# Nanobody design against a Methanomicrobiales glutaredoxin domain-containing protein

Target, a glutaredoxin domain-containing protein from Methanomicrobiales: MAEVIVYSQKEHPQCEELKGVLREQGVSYREINIHNPEAVIALKEQGCTALEPPVISVRSGNRIQNVLTNDDLFWDGTLIREAVLDLAGKTSSVIT

Starting nanobody, numbered sequentially along the chain: EVQLVESGGGLVQAGGSLRLSCVASGITISDNKLAWYRQPPGNERDWVATIMDGSTYYADSVKGRFTVSRDNAKNTLYLQMNSLEPEDTATYYCWDKDNKIWGQGTLVTVSS

In silico complex, binder last:
């Protein structure tokens, strides 16, 4: 099962903006502090090194499928909402 | 010399179409994170469309009317603008996020 993971920092405006988009769209996600050692290890596995929060990723089964870093998400201060939703759609709420 | 050069701007009537081109020289833009921005007269530069990681994204105000694409063989980024409205009047810029380079801009004027 795919899950959305947000690597964040408390009281960070861009992190709040990202989480706001996810909540508005009803996307379930797990949050971990980006400075947590587990977060550092997980991000290194995806080839991400020195990172500014937020970072959002999808893990599907044993595979880490997608990562959008702060630089991917915010273009001249604008959050690319559709990129977030496209990534979140990879966890797909399948209607059965 | 590294530069991005926009072209294809001009005067068009509302409801019309234009195709903008952004030709890169001195760099290769294939696989780069690229965008179009626009600056309406007397206003700040606004994000229009992005192409990254095989996907395209659009500002709500242009979704369904504008299409961003890339021709790697020509080292060129395109913006197809359909159903133009007077509110689309602006100087359009291309932006290569990986190289942090702006183009010089091309003016689009949409008359009613």
């Amino acid at each position: 099962m795919a899950e959305v993971i947000v690597y964040s920092q408390k009281e960070h405006p861009q992190c709040e903006e990202l989480k706001g988009v996810l909540r508005e769209q009803g996307v379930s996600y797990r949050e971990i502090n980006i400075h947590n050692p587990e977060a550092v290890i997980a991000l290194k596995e995806q080839g991400c090194t020195a990172l500014e929060p937020p970072v959002i990723s999808v893990r599907s089964g044993n595979r880490i499928q997608n990562v959008l870093t702060n630089d991917d998400l915010f273009w001249d201060g604008t959050l690319i909402r559709e990129a977030v939703l496209d990534l979140a759609g990879k966890t797909s709420s399948v209607i059965t | 010399e590294v530069q991005l050069v926009e072209s294809g701007g001009g005067l068009v009537q509302a409801g019309g179409s234009l195709r903008l081109s952004c030709v890169a020289s001195g760099i290769t833009i294939s696989d780069n994170k690229l965008a179009w921005y626009r600056q309406p007269p007397g206003n700040e530069r606004d994000w229009v469309a992005t192409i990254m990681d095989g996907s395209t994204y659009y500002a709500d105000s242009v979704k369904g009317r504008f299409t961003v694409s890339r021709d790697n063989a020509k080292n060129t980024l395109y913006l197809q603008m359909n159903s133009l409205e007077p509110e689309d009047t602006a100087t359009y810029y291309c932006w290569d996020k990986d190289n942090k380079i702006w183009g010089q801009g091309t003016l689009v004027t949409v008359s009613s």

Every structure and binding outcome described here was predicted by computation rather than measured.

## CDR1, CDR2 and the target surface around Asp72

The first candidate, Thr56→Leu in the binder's CDR2, left computed binding about level. Neither side chain made steady contact with the target, and the starting design remained the reference, the best design so far.

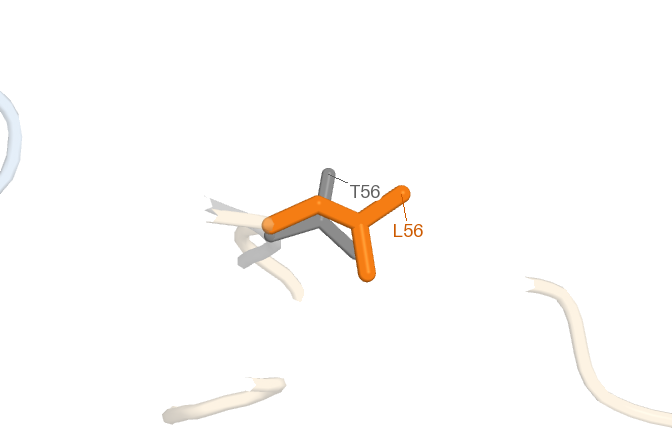
Thr56→Leu, with the old side chain gray and the new one orange; target residues are blue in close-ups, but none was near enough to draw here. Each close-up shows one of several predicted models, with close polar atoms joined by dashes; some don't hold up in repeat predictions, and the text doesn't count them.

Lys33→His, in CDR1, was predicted to weaken binding. The lysine had formed a salt bridge with target Asp72 and rested against target Trp75. The variant could not be placed reliably, but a shorter, mostly neutral histidine probably could not replace that charge pairing.

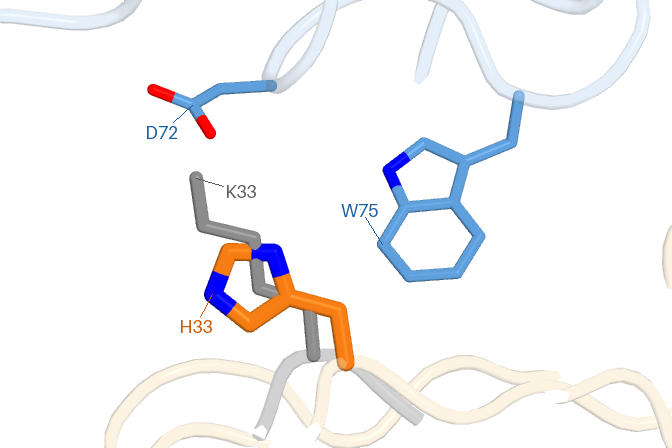
Lys33→His, with target Asp72 and Trp75.

With Lys33→Arg + Asp53→Lys + Thr56→Leu, computed binding went up, and this candidate became the reference. Arg33 kept the contact with target Trp75 and bridged both Asp71 and Asp72. Where Asp53 had lacked a steady partner, Lys53 paired with target Asp72 and hydrogen-bonded to the backbone of target Val67. Leu56 lay against target Ile95. Added positive charge plausibly suited this acidic patch, though no single change could be credited.

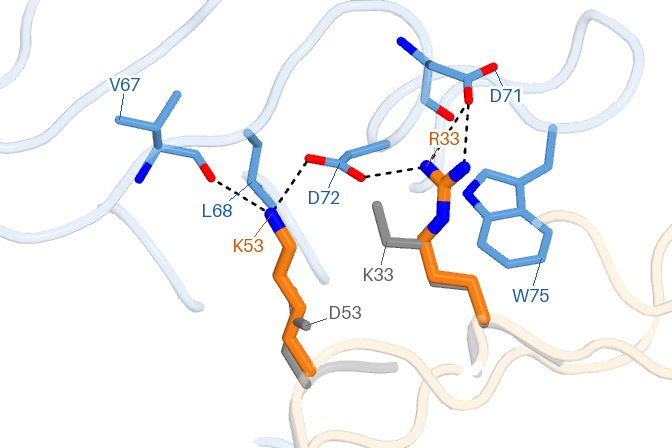
Lys33→Arg + Asp53→Lys, with target Val67, Leu68, Asp71, Asp72 and Trp75.

## CDR2, from target Ile80 to the C-terminal tail

Thr50→Ser was predicted to be harmless but no improvement, and was not kept. Both residues touched target Trp75, and binder Met52 gained contact with target Leu68. The threonine's methyl group apparently added little.

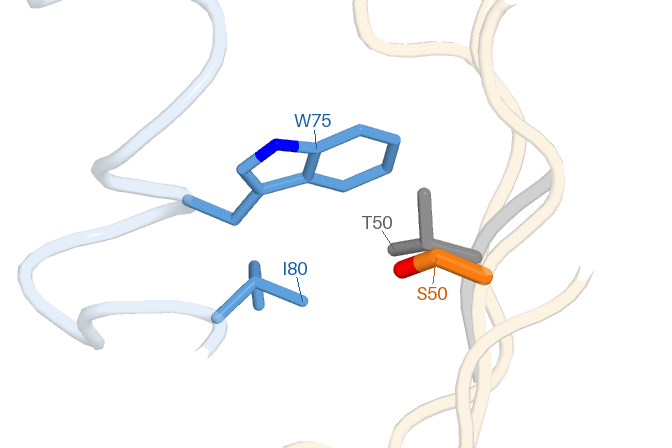
Thr50→Ser, with target Trp75 and Ile80.

Ser55→Gly made the modelled interaction much weaker. The serine's hydrogen bond to target Asp86 disappeared, and binder Met52 and Lys53 lost their contacts with target Asp72. Besides removing a hydroxyl, glycine may have loosened the loop.

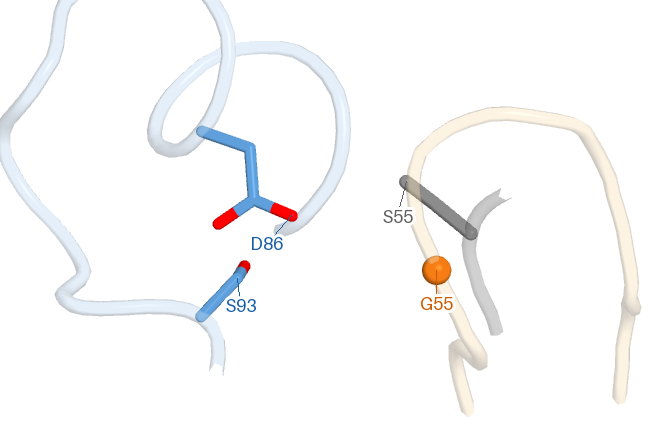
Ser55→Gly, with target Asp86 and Ser93.

Thr50→Ile was predicted to strengthen binding and entered the reference. Isoleucine kept the contact with target Trp75 and also reached Ile80. Binder Trp47 gained contact with target Glu82, while binder Tyr57 left Ile80 and binder Lys63 lost its salt bridge to Glu82. A larger nonpolar side chain seemed to fit this hydrophobic spot better than threonine or serine.

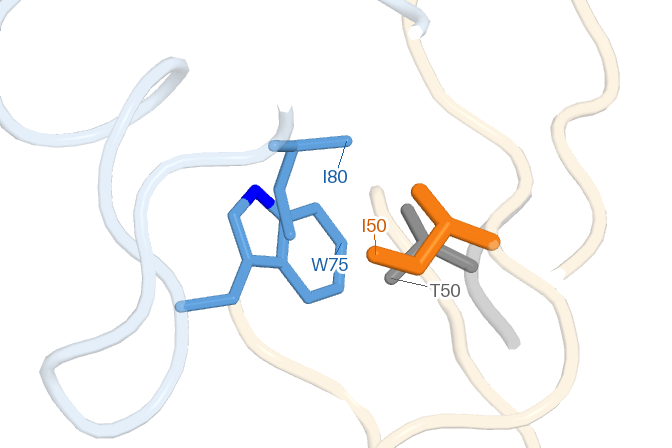
Thr50→Ile, with target Trp75 and Ile80.

For Ile50→Arg + Gly54→Pro + Leu56→Pro, computed binding went down sharply. No reliable arrangement of the complex emerged. Ile50 had sat against target Trp75 and Ile80, while Gly54 and Leu56 had only grazed the target's tail. A charge in the hydrophobic spot or prolines constraining the loop could have been responsible, but the effects could not be separated.

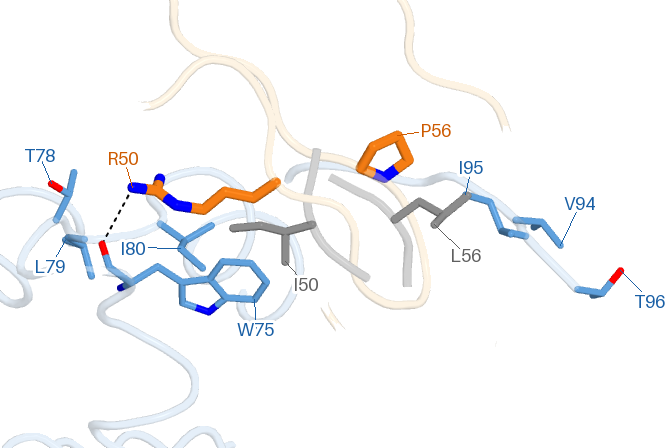
Ile50→Arg + Leu56→Pro, with target Trp75, Thr78, Leu79, Ile80, Val94, Ile95 and Thr96.

Gly54→Ser alone was predicted to be very harmful. Glycine had brushed target Ile95; serine found no steady partner, and binder Lys53 lost its salt bridge to target Asp72. These small differences did not fully explain the drop. The turn may need a backbone conformation that glycine adopts most easily.

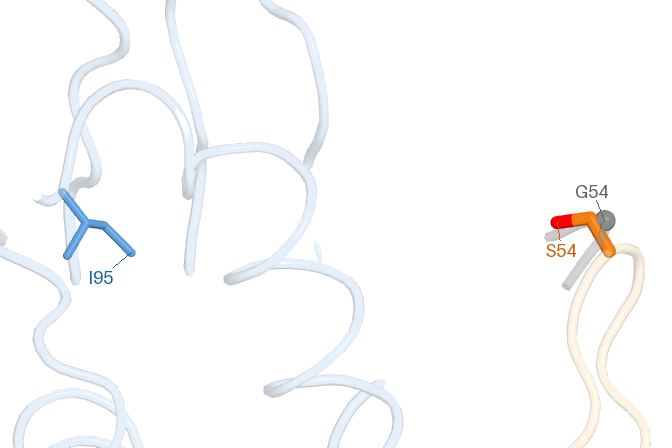
Gly54→Ser, with target Ile95.

## The binder loops around target Asp71 and Trp75

Lys97→Pro, in CDR3, was predicted to weaken binding greatly. The lysine had formed a salt bridge with target Asp71, hydrogen-bonded to the backbone of Asp71 and Phe74, and lain against Trp75. The variant's placement was uncertain, but proline has neither the reach nor the charge for that role, and it may also have distorted the loop.

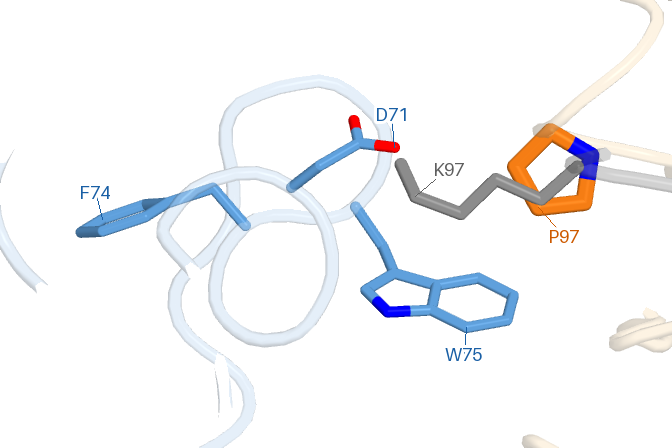
Lys97→Pro, laid onto the reference's pose, with target Asp71, Phe74 and Trp75.

Leu34→Phe left the modelled interaction essentially unchanged and was not adopted. Both residues only skimmed target Trp75. Binder Tyr57 gained contact with target Ser93, while binder Met52 and Lys53 lost theirs with target Asp72. Losing the Lys53 salt bridge was therefore not always costly, and probably did not by itself explain the large drops in other candidates.

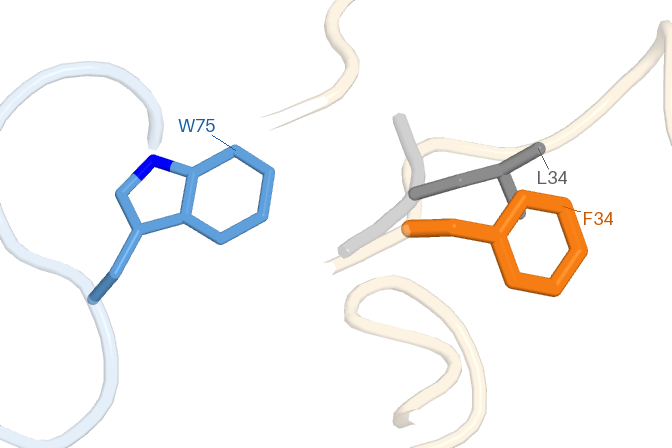
Leu34→Phe, with target Trp75.

Arg33→Ile sent computed binding far down. Isoleucine still touched target Trp75 but could not pair with Asp71 or Asp72. The binder's framework contacts also shifted: Arg45 lost a salt bridge to target Asp76, and Lys63 regained one to target Glu82. Together with the histidine result, this suggested that position 33 needed a long, positively charged side chain.

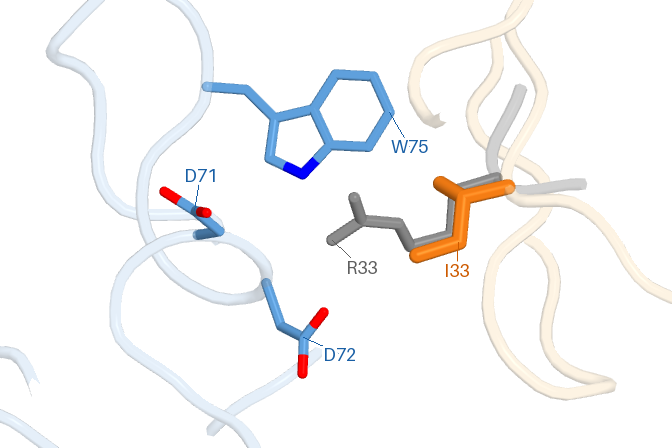
Arg33→Ile, with target Asp71, Asp72 and Trp75.

With Met52→Arg, the modelled interaction got much weaker. Methionine had nestled against target Leu68, Asp72 and Trp75. Arginine kept Trp75 and formed a salt bridge with Asp72, but it left Leu68, and binder Lys53 lost its own bridge to Asp72. The new ion pair thus only replaced an old one, possibly at the cost of crowding positive charges into a partly nonpolar site.

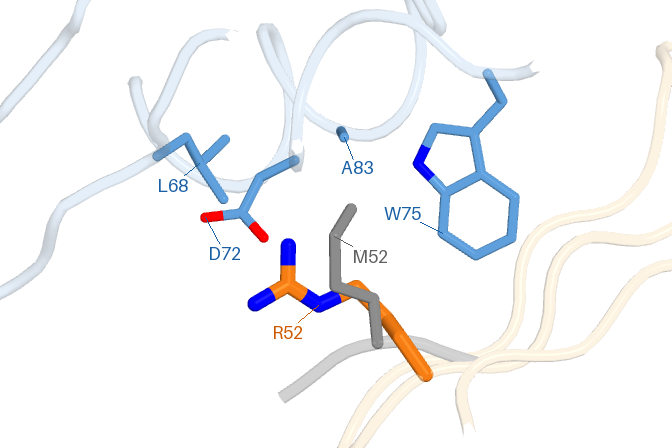
Met52→Arg, with target Leu68, Asp72, Trp75 and Ala83.

## CDR2 beside target Asp86, and CDR3 beside Asp71

Ile50→Thr + Ser55→Lys + Leu56→Thr was predicted to be harmful. In the reference, Ser55 had hydrogen-bonded to target Ser93; Lys55 lay along target Ser93 and Ile95 and paired with Asp86. Thr56 replaced leucine's glancing contacts with hydrogen bonds to target Ser93 and Val94. Position 50, however, lost target Ile80. Undoing the earlier gain from isoleucine may have outweighed the new polar contacts, although this candidate did not isolate the cause.

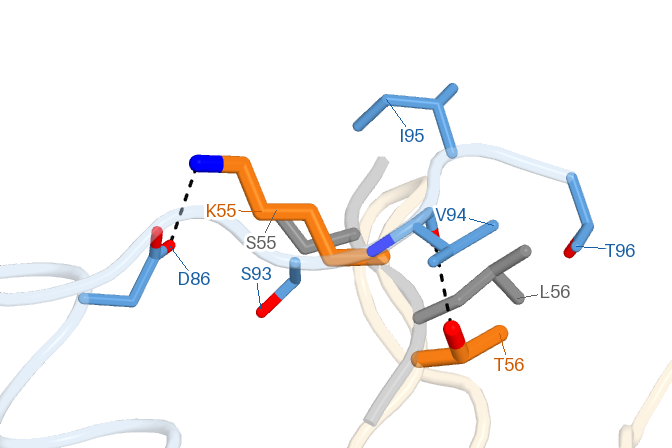
Ser55→Lys + Leu56→Thr, with target Asp86, Ser93, Val94, Ile95 and Thr96.

After Met52→Tyr + Gly54→Leu + Lys97→Val, computed binding went down steeply. The complex could not be modelled with confidence, so the new contacts were unknown. Valine could not have reproduced the lysine's polar bonds to target Asp71 and Phe74, and both the flexible Met52 and the small Gly54 gave way to bulkier residues. Each position had already been sensitive to a single change, so any could have contributed.

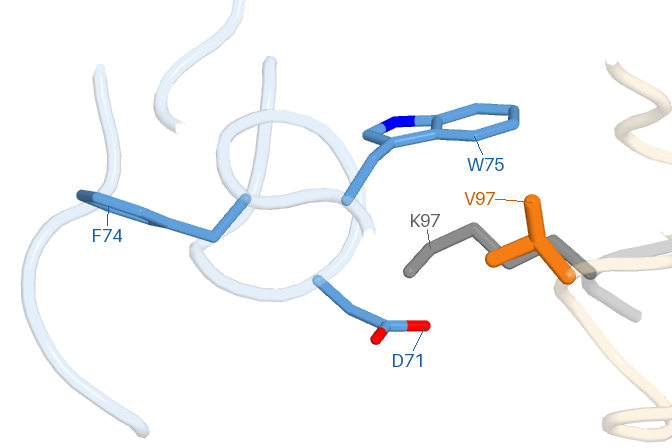
Lys97→Val, laid onto the reference's pose, with target Asp71, Phe74 and Trp75.

Leu34→Met + Ser55→Arg was predicted to be helpful and became the reference. Arg55 kept a hydrogen bond to target Ser93, added a salt bridge with Asp86, and stretched across Ser93 and Ile95. Binder Ile51 met target Thr96, and binder Gly54 formed a backbone-to-backbone hydrogen bond with the same residue. Met34, like leucine, hardly reached target Trp75. The contacts pointed to Arg55 as the likelier contributor, but neither change was tested alone.

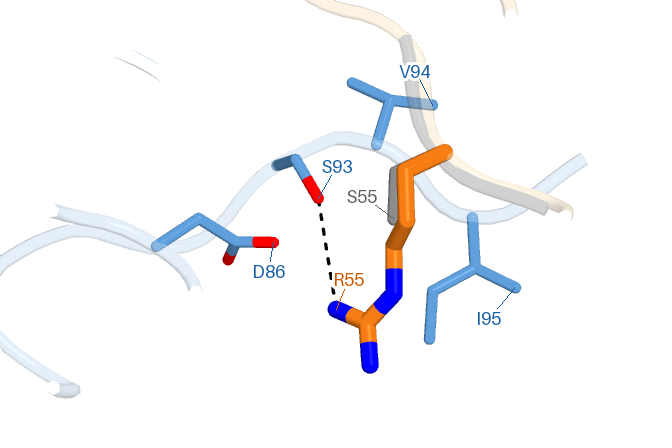
Ser55→Arg, with target Asp86, Ser93, Val94 and Ile95.

Arg55→Gln + Lys97→Arg made the modelled interaction weaker. Neutral Gln55 only grazed target Asp86 and lost Ser93 and Ile95. Binder Ile51 and Gly54 let go of target Thr96, as did binder Ile50 of target Ile80. Arg97 reproduced the lysine's contacts, so the loss more plausibly came from position 55, although a cost from the bulkier Arg97 could not be excluded.

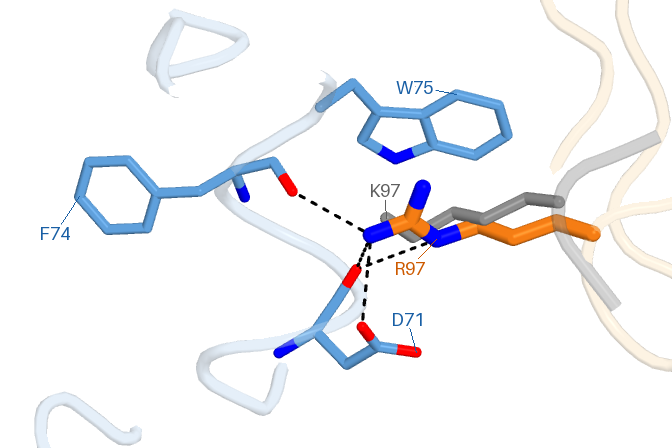
Lys97→Arg, with target Asp71, Phe74 and Trp75.

## The whole interface

The best design carried Lys33→Arg + Leu34→Met + Thr50→Ile + Asp53→Lys + Ser55→Arg + Thr56→Leu. Its predicted binding was far stronger than the starting design's, and its interface was modelled with confidence.

Final nanobody: EVQLVESGGGLVQAGGSLRLSCVASGITISDNRMAWYRQPPGNERDWVAIIMKGRLYYADSVKGRFTVSRDNAKNTLYLQMNSLEPEDTATYYCWDKDNKIWGQGTLVTVSS

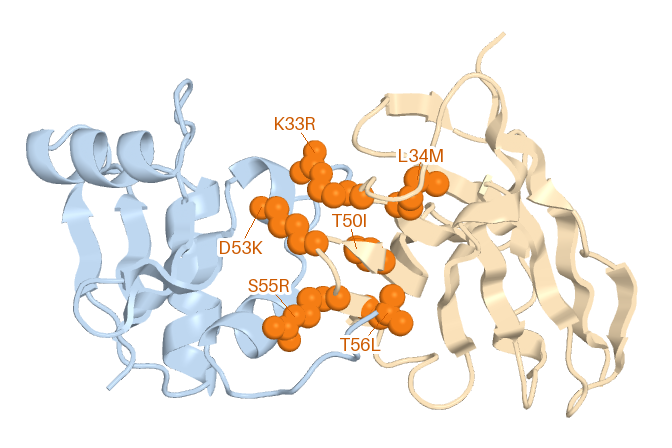
The final complex, with the target pale blue, the binder pale orange and the side chains that differ from the start as orange spheres.

The predictions favored a binder that surrounded target Trp75 with nonpolar contacts and met the target's aspartates with long, positive side chains. On the binder, that meant Arg33 and Lys97 at the Asp71–Asp72 patch, isoleucine at 50 spanning target Trp75 and Ile80, and a flexible, uncharged methionine at 52. Lys53 facing target Asp72 and Arg55 facing Asp86 and the tail were also favored, though only in combination with other changes. Binder Tyr37, Trp47, Tyr57 and Trp95 supplied aromatic contacts but were never varied, while positions 34 and 56 tolerated some substitution.

The predictions disfavored removing the charge at 33, proline at 97, arginine at 52, replacing Gly54, and introducing glycine at 55. Positive charge appeared to help only where it was well placed, and a new salt bridge did not guarantee stronger computed binding.